A nanobody against the histidine biosynthesis protein HisIE

The surface under study on the bifunctional protein HisIE comprised a helix, the loop after it, a neighbouring strand and part of the N-terminal tail. The binder covering it was a 120-residue nanobody. Nothing was measured experimentally: all structures and binding effects were computational predictions.

Target sequence, possibly a single domain: MTGEPRPEFSRGLVPAIAQDAETGEVLMLAYQDEEAWDRTLATGRAWFHSRSRGLWQKGATSGNVLDIVEVRLDCDRDTVLLRVRPAGPTCHTGARSCFDVGGTIRRS

Starting binder: QVQLQESGGGLVQAGGSLRLSCAASGRTESILNVAWFRQTPGKEREFVAAIFLRRNKTLYADSVKGRLTISRGNAKNTVSLQMNVLKPDDTAVYYCAAALMNEGGGYDYWGQGTQVTVSS

The predicted pose of the binder on its target:
């Protein structure tokens, strides 16, 4: 064992969750291939892979980058948790979190 | 904990070369990757290059690709940045930074920086 944890990419893209490291808020979910993972670690900013765009850095145009504080893998290493310091609103709609805009159903 | 010290900065004419070095001490076996960043006054730090020490894999910013080379240095626990065909736009303070395996993977350890000045 090398002691360097890596996601299990043998089955393709791995989901990556971005979470605000200060508040605990889940900001977005996207996907990584091996190159996006390596660029995330190398640059200290979140990179993803989507089928429509290929490799992309979150916030490259808008400035709303996700600065990496900590990276975690789940127990079988098929999901990435990016604990980040967001530079601004994460959602392209202007919301802090992409989960703020899709609708909410409350059970209370 | 890890301490980092840069060296090799200086004044050089456009088209010239410099070689920066980053010396690490302390818990150096825990280092996953070392990166170089640079900063000009009034701007945010920008990524230059990184090396993943265990895989010996390198990554570069587009603006420096083909001109700068990051590698392990000749001395133990060193990383070098060979800078060729330097341009005035490369003028900046260059920092090395390290991410450790057991501390979340962020760049938590930084050197104090070394000035590179490229004159026309």
């Amino acid at each position: 064992m090398t002691g360097e944890p890596r996601p299990e990419f043998s089955r393709g893209l791995v989901p990556a969750i971005a979470q605000d490291a200060e508040t605990g808020e889940v900001l977005m979910l996207a996907y990584q291939d091996e190159e996006a993972w390596d660029r995330t670690l190398a640059t200290g900013r979140a990179w993803f892979h989507s089928r429509s765009r290929g490799l992309w850095q979150k916030g490259a145009t808008s400035g709303n980058v996700l600065d990496i504080v900590e990276v975690r893998l789940d127990c079988d290493r098929d999901t990435v948790l990016l604990r980040v310091r967001p530079a601004g609103p994460t959602c392209h709609t202007g919301a802090r979190s992409c989960f703020d805009v899709g609708g909410t159903i409350r059970r209370s | 904990q890890v301490q980092l010290q840069e060296s090799g900065g200086g004044l050089v004419q456009a088209g010239g070369s410099l070689r920066l070095s980053c010396a690490a001490s302390g818990r150096t076996e825990s280092i996953l990757n070392v990166a170089w960043f640079r900063q000009t006054p009034g701007k945010e730090r920008e990524f230059v290059a990184a090396i993943f020490l265990r895989r010996n894999k390198t990554l570069y910013a587009d603006s420096v690709k083909g001109r700068l080379t990051i590698s392990r240095g000749n001395a133990k626990n060193t990383v070098s940045l060979q800078m060729n065909v330097l341009k005035p736009d490369d003028t900046a303070v260059y920092y090395c930074a390290a991410a450790l395996m057991n501390e979340g993977g962020g760049y938590d350890y930084w050197g104090q920086g070394t000035q590179v000045t490229v004159s026309s």

Residues were numbered sequentially along each chain, not by an antibody scheme. In each round, a script made substitutions in the baseline, the best binder so far.

Round 1 put alanine in place of Phe52 and threonine in place of Arg54, both in CDR2. The binder was predicted to attach far less firmly. Phe52 had rested on the target's Asp38, Leu41 and Ala42, and Arg54 had hydrogen-bonded to the backbone of its Thr2. The variant could not be placed reliably, so the cost of removing the ring could only be inferred. The baseline stayed.

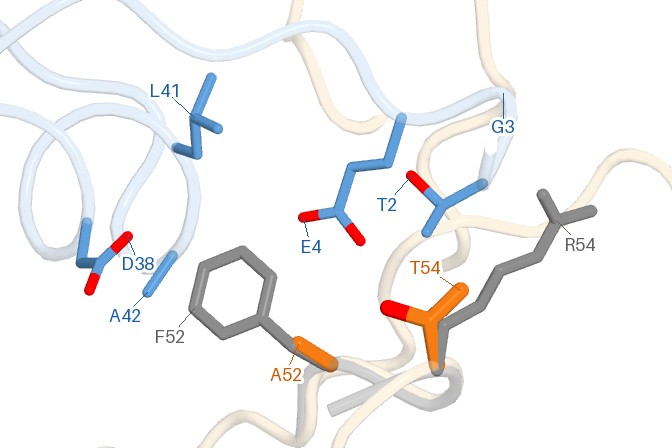
Alanine at 52 and threonine at 54, overlaid on the earlier pose near target Thr2, Asp38, Leu41 and Ala42, with old side chains gray, new ones orange and target residues blue. In every panel, a dashed line is a polar contact in that particular model; the text counts only contacts that most of the models share.

Round 2 tried threonine in place of Ala50 and leucine in place of both Phe52 and Arg54. The variant was modelled as a much poorer binder and dropped. Ala50 had sat against the target's Ala42, where a branched side chain might not fit, but again no trustworthy pose was available to explain the result.

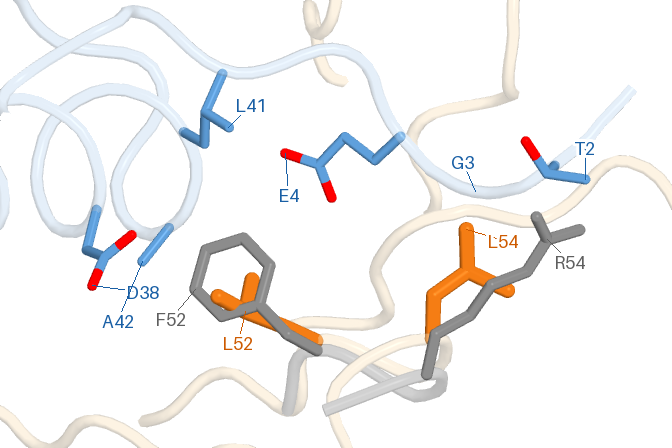
Leucines at 52 and 54, with target Thr2, Asp38, Leu41 and Ala42.

Round 3 introduced isoleucine in place of Asn33 in CDR1 and proline in place of Gly104 in CDR3. Predicted binding increased, and this became the baseline. Asn33 had only grazed the target's Leu41 and Ala42, whereas isoleucine settled against Leu41, a suitably nonpolar partner. Proline gave up glycine's backbone hydrogen bond to target Val71 and merely brushed the strand, while the binder's Leu59 left Ala42. Better packing or a stiffer CDR3 may have outweighed those losses.

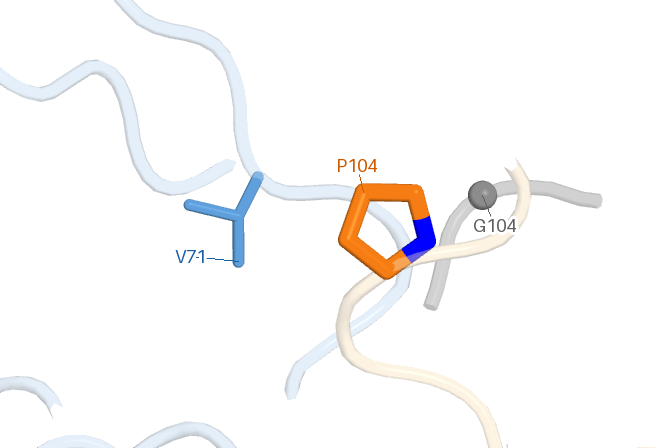
Proline at 104 near target Val71, with the old binder laid onto the new pose.

Round 4 brought alanine in place of Leu32, arginine in place of Glu103 and valine in place of Gly106. With these in the sequence, predicted affinity was higher, and all were carried forward. Alanine lost leucine's contact with target Glu4, and arginine, replacing a residue with no stable partner, just reached Val69. Valine lay against the target's hydrophobic Ile68 and Val69, where glycine had held nothing, and the binder's Pro104 now met Leu41. This packing was a plausible cause, though no substitution was isolated.

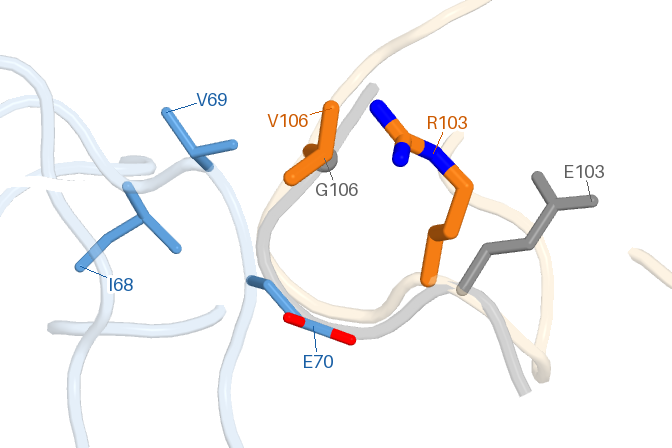
Valine at 106 and arginine at 103, with target Ile68, Val69 and Glu70.

Round 5 tested glutamate in place of Lys57, isoleucine in place of Leu59 and alanine in place of Val106. A large predicted affinity loss left the baseline standing. Glutamate replaced lysine's salt bridge to target Asp38 with a like charge, and alanine was apparently too short to reach the strand. Isoleucine kept leucine's contacts with target Asp38 and Arg39 and added Ala42, and the binder's Gly105 gained a backbone hydrogen bond to Leu41, evidently without compensating.

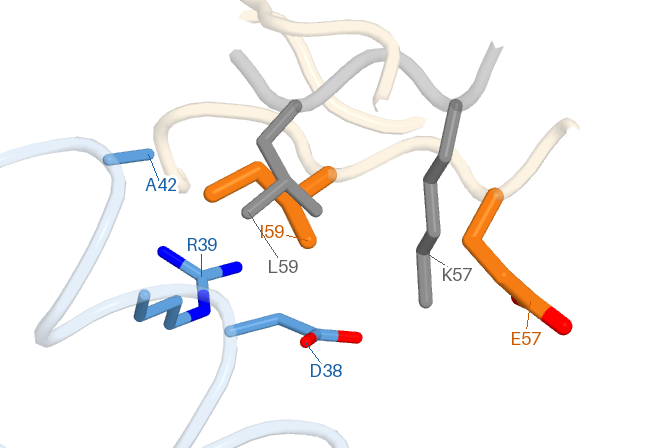
Isoleucine at 59 and glutamate at 57, with target Asp38, Arg39 and Ala42.

Round 6 used asparagine in place of Arg55, tyrosine in place of Gly105 and glutamate in place of Tyr107. Computed against the baseline, the outcome was strongly negative for binding. Arg55 had formed a salt bridge with target Asp38, despite the like charge of Arg6 nearby. Tyr107 had leaned on target Ala42 and hydrogen-bonded to its backbone. Neither replacement held a contact. The new tyrosine met target Glu70, but the pose shifted and the binder's Pro104 left Leu41.

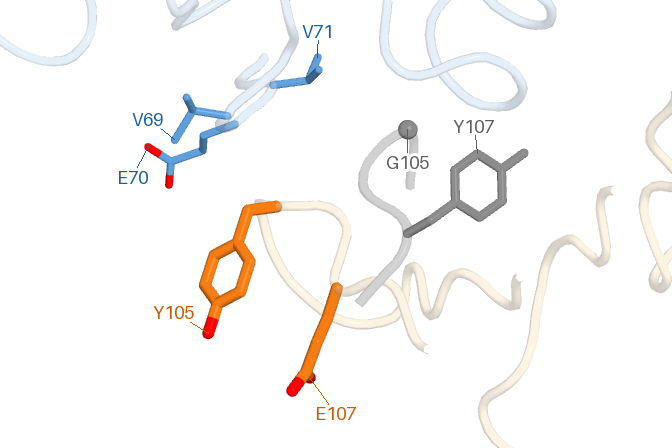
Glutamate at 107 and tyrosine at 105 near target Val69, Glu70 and Val71, with the old binder laid onto the new pose.

Round 7 placed threonine in place of Ile33 and methionine in place of Gly105. The binder was expected to hold much less firmly. The smaller, more polar threonine lost target Leu41. Methionine reached the target's Thr40, Leu41, Ile68 and Val71, but the binder's Ala50, Pro104 and Val106 each lost packing, suggesting that the added bulk displaced its neighbours.

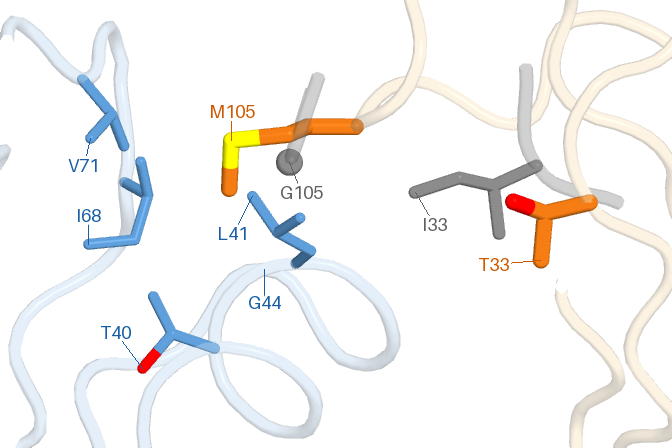
Methionine at 105 and threonine at 33, with target Thr40, Leu41, Ile68 and Val71.

Round 8 combined leucine in place of Phe52 with glutamine in place of Gly105. The variant behaved as a badly compromised binder in the model. Leucine retained target Asp38 but not the ring's nonpolar partners, Leu41 and Ala42. Glutamine lay along the target strand while the binder's Val106 came off it. A new salt bridge from Arg55 to target Glu34 did not appear to make up for this.

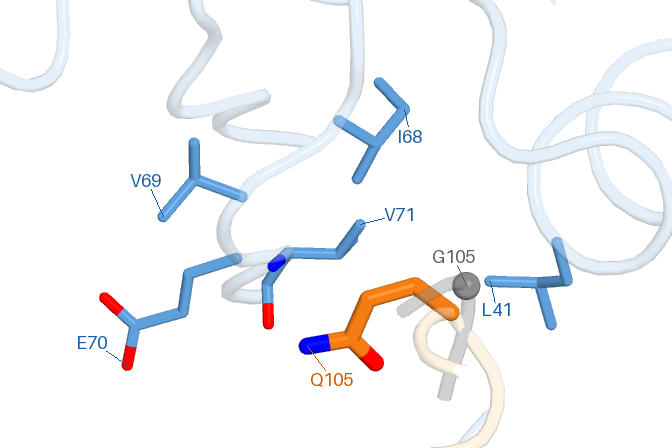
Glutamine at 105, with target Ile68, Glu70 and Val71.

Round 9 tried valine in place of both Ile33 and Leu59, with glutamine in place of Arg55. Predicted binding fell sharply. Valine kept the helix contacts at 59 but, one carbon shorter than isoleucine, lost target Leu41 at 33. Glutamine gave up the bridge to Asp38. The pose moved, breaking the binder's bridges from Glu44 to target Arg45 and from Lys57 to Asp38, although others formed with target Glu34, Glu35 and Arg39.

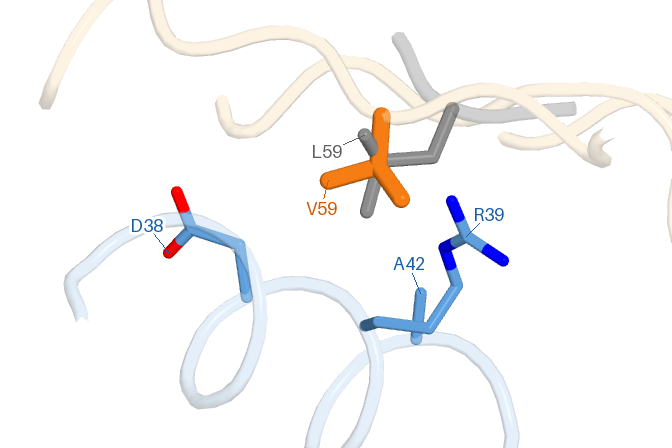
Valine at 59, with target Asp38, Arg39 and Ala42.

Round 10 paired threonine in place of Ile33 with aspartate in place of Tyr107. Once these were present, computed affinity was far lower. The holds on target Leu41 and Ala42 at those positions both vanished, although the binder's Phe37 picked up Thr43. A short carboxylate seemed ill suited to a site where tyrosine had supplied a ring and a hydrogen bond.

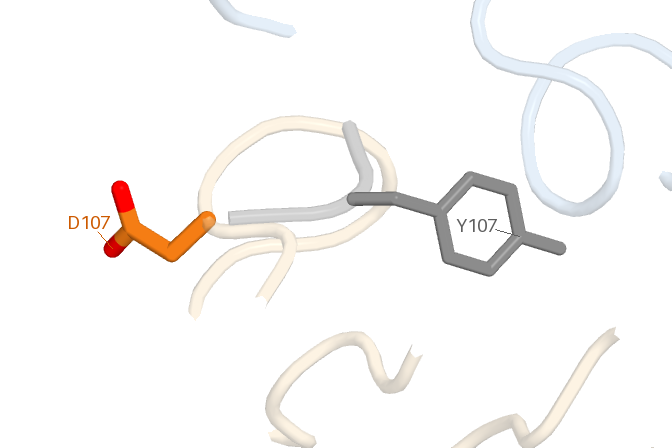
Aspartate at 107, with the old binder laid onto the new pose and no target residue close enough to draw.

Round 11 introduced leucine in place of both Phe52 and Tyr107, with serine in place of Arg103. The result was a steep predicted affinity loss. Leucine at 52 again kept only target Asp38, leucine at 107 skimmed Ala42, and serine lost a faint touch on Val69. The binder's Phe47 and Ala50 also left Ala42, though Ile33 reached it. Hydrophobicity alone apparently could not replace the rings.

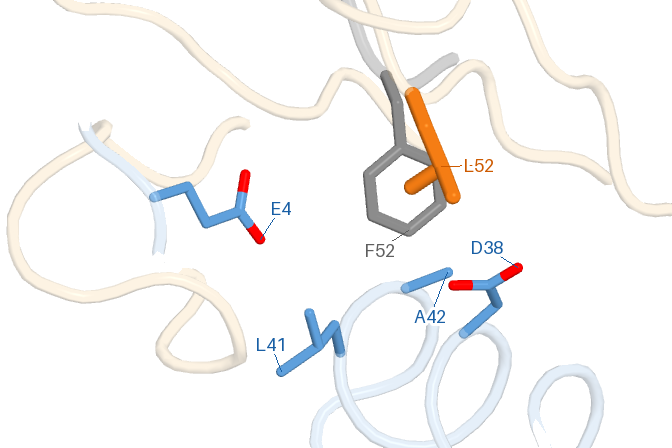
Leucine at 52, with target Asp38, Leu41 and Ala42.

Round 12 tested glycine in place of Arg55, threonine in place of Gly105 and leucine in place of Tyr107. Against the baseline, the computed effect on binding was heavily unfavorable. The bridge from 55 to target Asp38 and the hydrogen bond to Ala42 disappeared, and threonine only grazed Val69. The binder's Phe47 and Ala50 lost Ala42 even with Phe52 intact, suggesting that the helix contacts depended on one another.

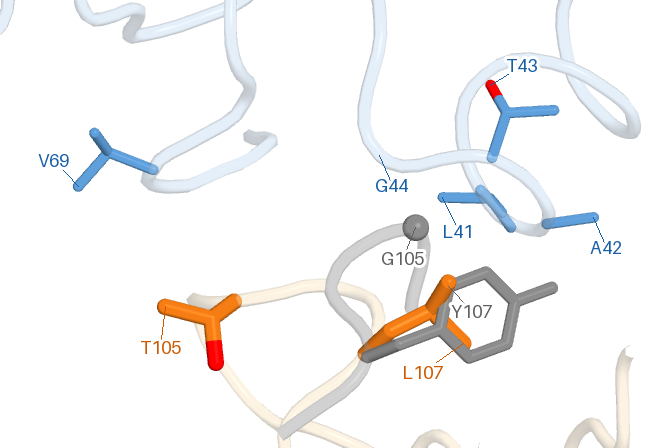
Threonine at 105 and leucine at 107 near target Ala42, Thr43 and Val69, with the old binder laid onto the new pose.

Round 13 put asparagine in place of Arg55 and lysine in place of Arg103. The binder was predicted to attach less firmly, by a plain rather than large margin. Neither new residue held the target, and other contacts were unchanged. Since Arg103 had scarcely touched target Val69, the missing salt bridge to Asp38 was the likelier cause.

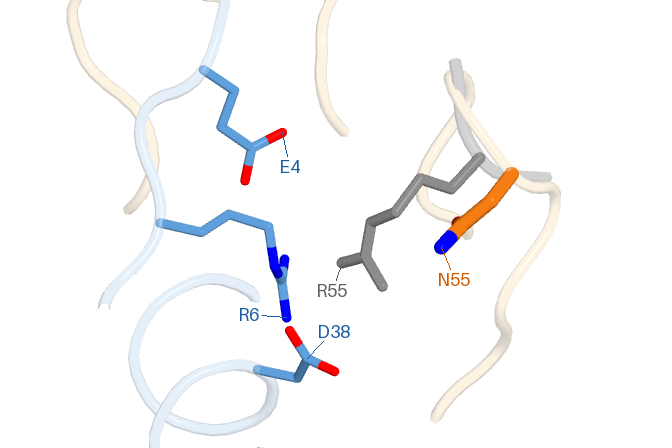
Asparagine at 55, with target Glu4, Arg6 and Asp38.

Round 14 used leucine in place of Phe52, phenylalanine in place of Gly105 and histidine in place of Val106. The variant was modelled as a far weaker binder. The new ring spread over target Leu41 and the strand from Ile68 to Val71, but histidine lost valine's contacts and leucine kept only Asp38. The binder's Ile33, Phe47 and Ala50 also lost helix packing, so extensive contact at 105 did not preserve the fit.

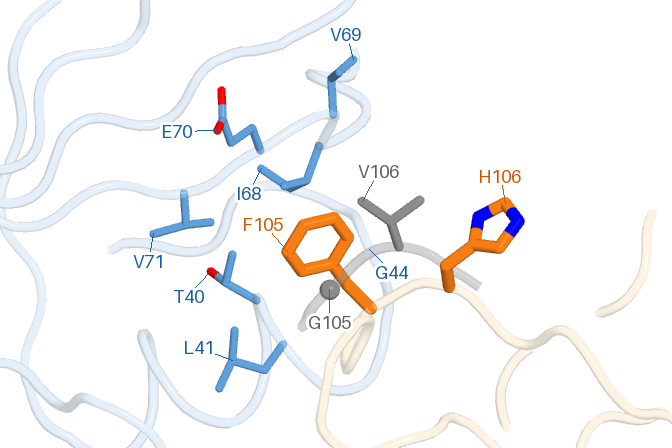
Phenylalanine at 105 and histidine at 106, with target Leu41 and Ile68 through Val71.

Round 15 combined glycine in place of Arg55 with phenylalanine in place of Tyr107. Predicted binding decreased greatly. Phenylalanine still rested on target Ala42 but, lacking the hydroxyl, lost the hydrogen bond, while glycine removed the bridge to Asp38. The larger drop than in round 13 hinted that the hydroxyl mattered, although glycine might also have loosened CDR2.

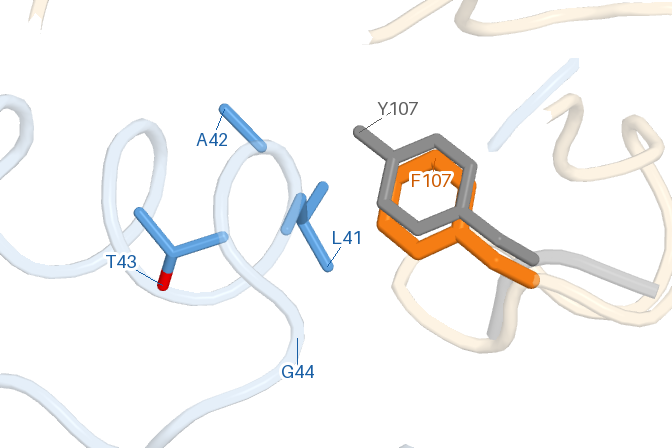
Phenylalanine at 107, with target Leu41, Ala42, Thr43 and Gly44.

Round 16 brought leucine in place of Ile33, histidine in place of Leu59 and valine in place of Tyr107. With these in the sequence, expected affinity was much lower. Leucine preserved the contact with target Leu41, and histidine traded Arg39 for Glu35 and hydrogen-bonded to Asp38. Valine had no lasting contact, and the binder's Ala50 left Ala42, making the missing tyrosine the main suspect.

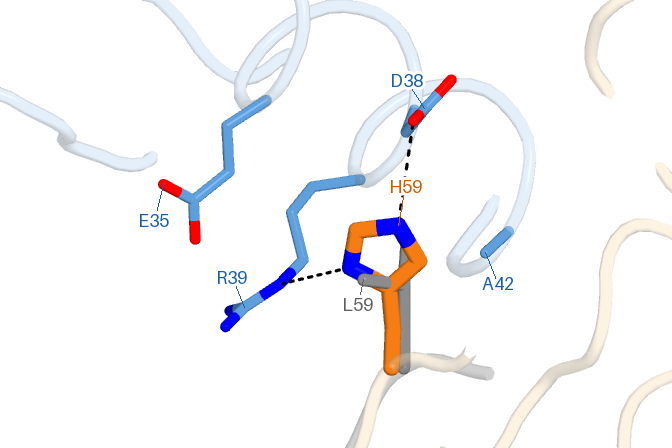
Histidine at 59, with target Glu35, Asp38 and Arg39.

Round 17 tried leucine in place of both Gly105 and Val106. This gave a large loss in predicted affinity. The first leucine only brushed target Glu70, the second lost Ile68 and Val69, and the binder's Ala50 left Ala42. The loop seemed unable to seat larger side chains, even nonpolar ones.

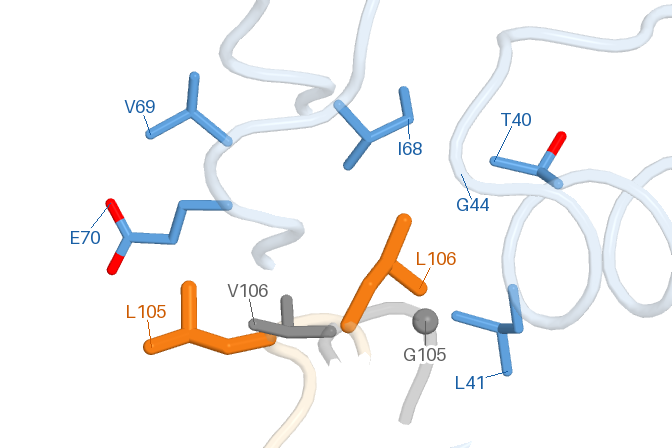
Leucines at 105 and 106 near target Ile68, Val69 and Glu70, with the old binder laid onto the new pose.

Round 18 introduced methionine in place of Phe52, lysine in place of Arg54 and serine in place of Arg55. Computed binding was far poorer than the baseline's. Flexible methionine, like leucine, kept only target Asp38. Lysine lost a light touch on Gly3, and serine lost the salt bridge. The pose shifted, bringing the binder's Lys57 and Lys65 near the like-charged target Arg6 and Arg39, respectively.

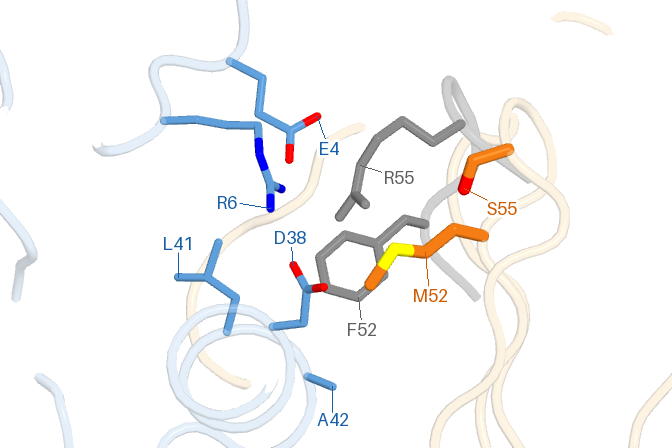
Methionine at 52 and serine at 55, with target Asp38, Leu41 and Ala42.

The best design was the round 4 baseline, carrying Ala32, Ile33, Arg103, Pro104 and Val106. It had a confidently modelled interface and was predicted to bind far better than the start.

Final binder: QVQLQESGGGLVQAGGSLRLSCAASGRTESIAIVAWFRQTPGKEREFVAAIFLRRNKTLYADSVKGRLTISRGNAKNTVSLQMNVLKPDDTAVYYCAAALMNRPGVYDYWGQGTQVTVSS

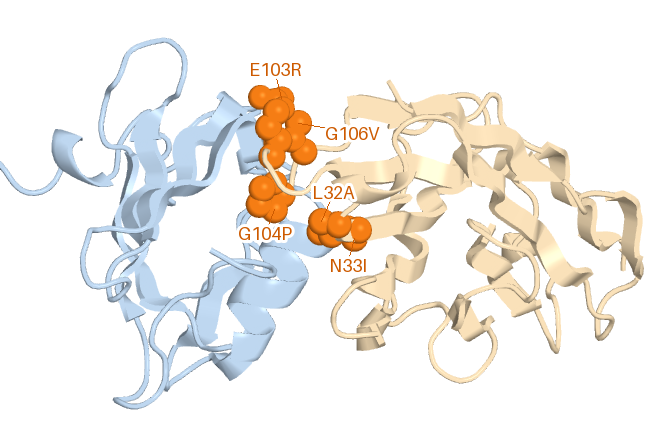
The final complex, with the target pale blue, the binder pale orange and side chains differing from the start as orange spheres.

Although every substitution was tested in combination, the predictions favored close packing around the target's Leu41 and Ala42. On the binder, that meant isoleucine at 33, phenylalanine at 47 and 52, a small alanine at 50, proline at 104 and a hydrogen-bonding tyrosine at 107. They also favored a compact valine at 106 against target Ile68 and Val69, beside a glycine at 105. Around this core, the binder's positive Arg55 and Lys57 paired with target Asp38, Glu44 paired with Arg45, and the nonpolar Leu59 and the backbone of Tyr60 met Arg39. The predictions argued against replacing Phe52 or Tyr107, shortening Ile33, adding a side chain at 105, resizing Val106, or removing or reversing the positive charges facing Asp38.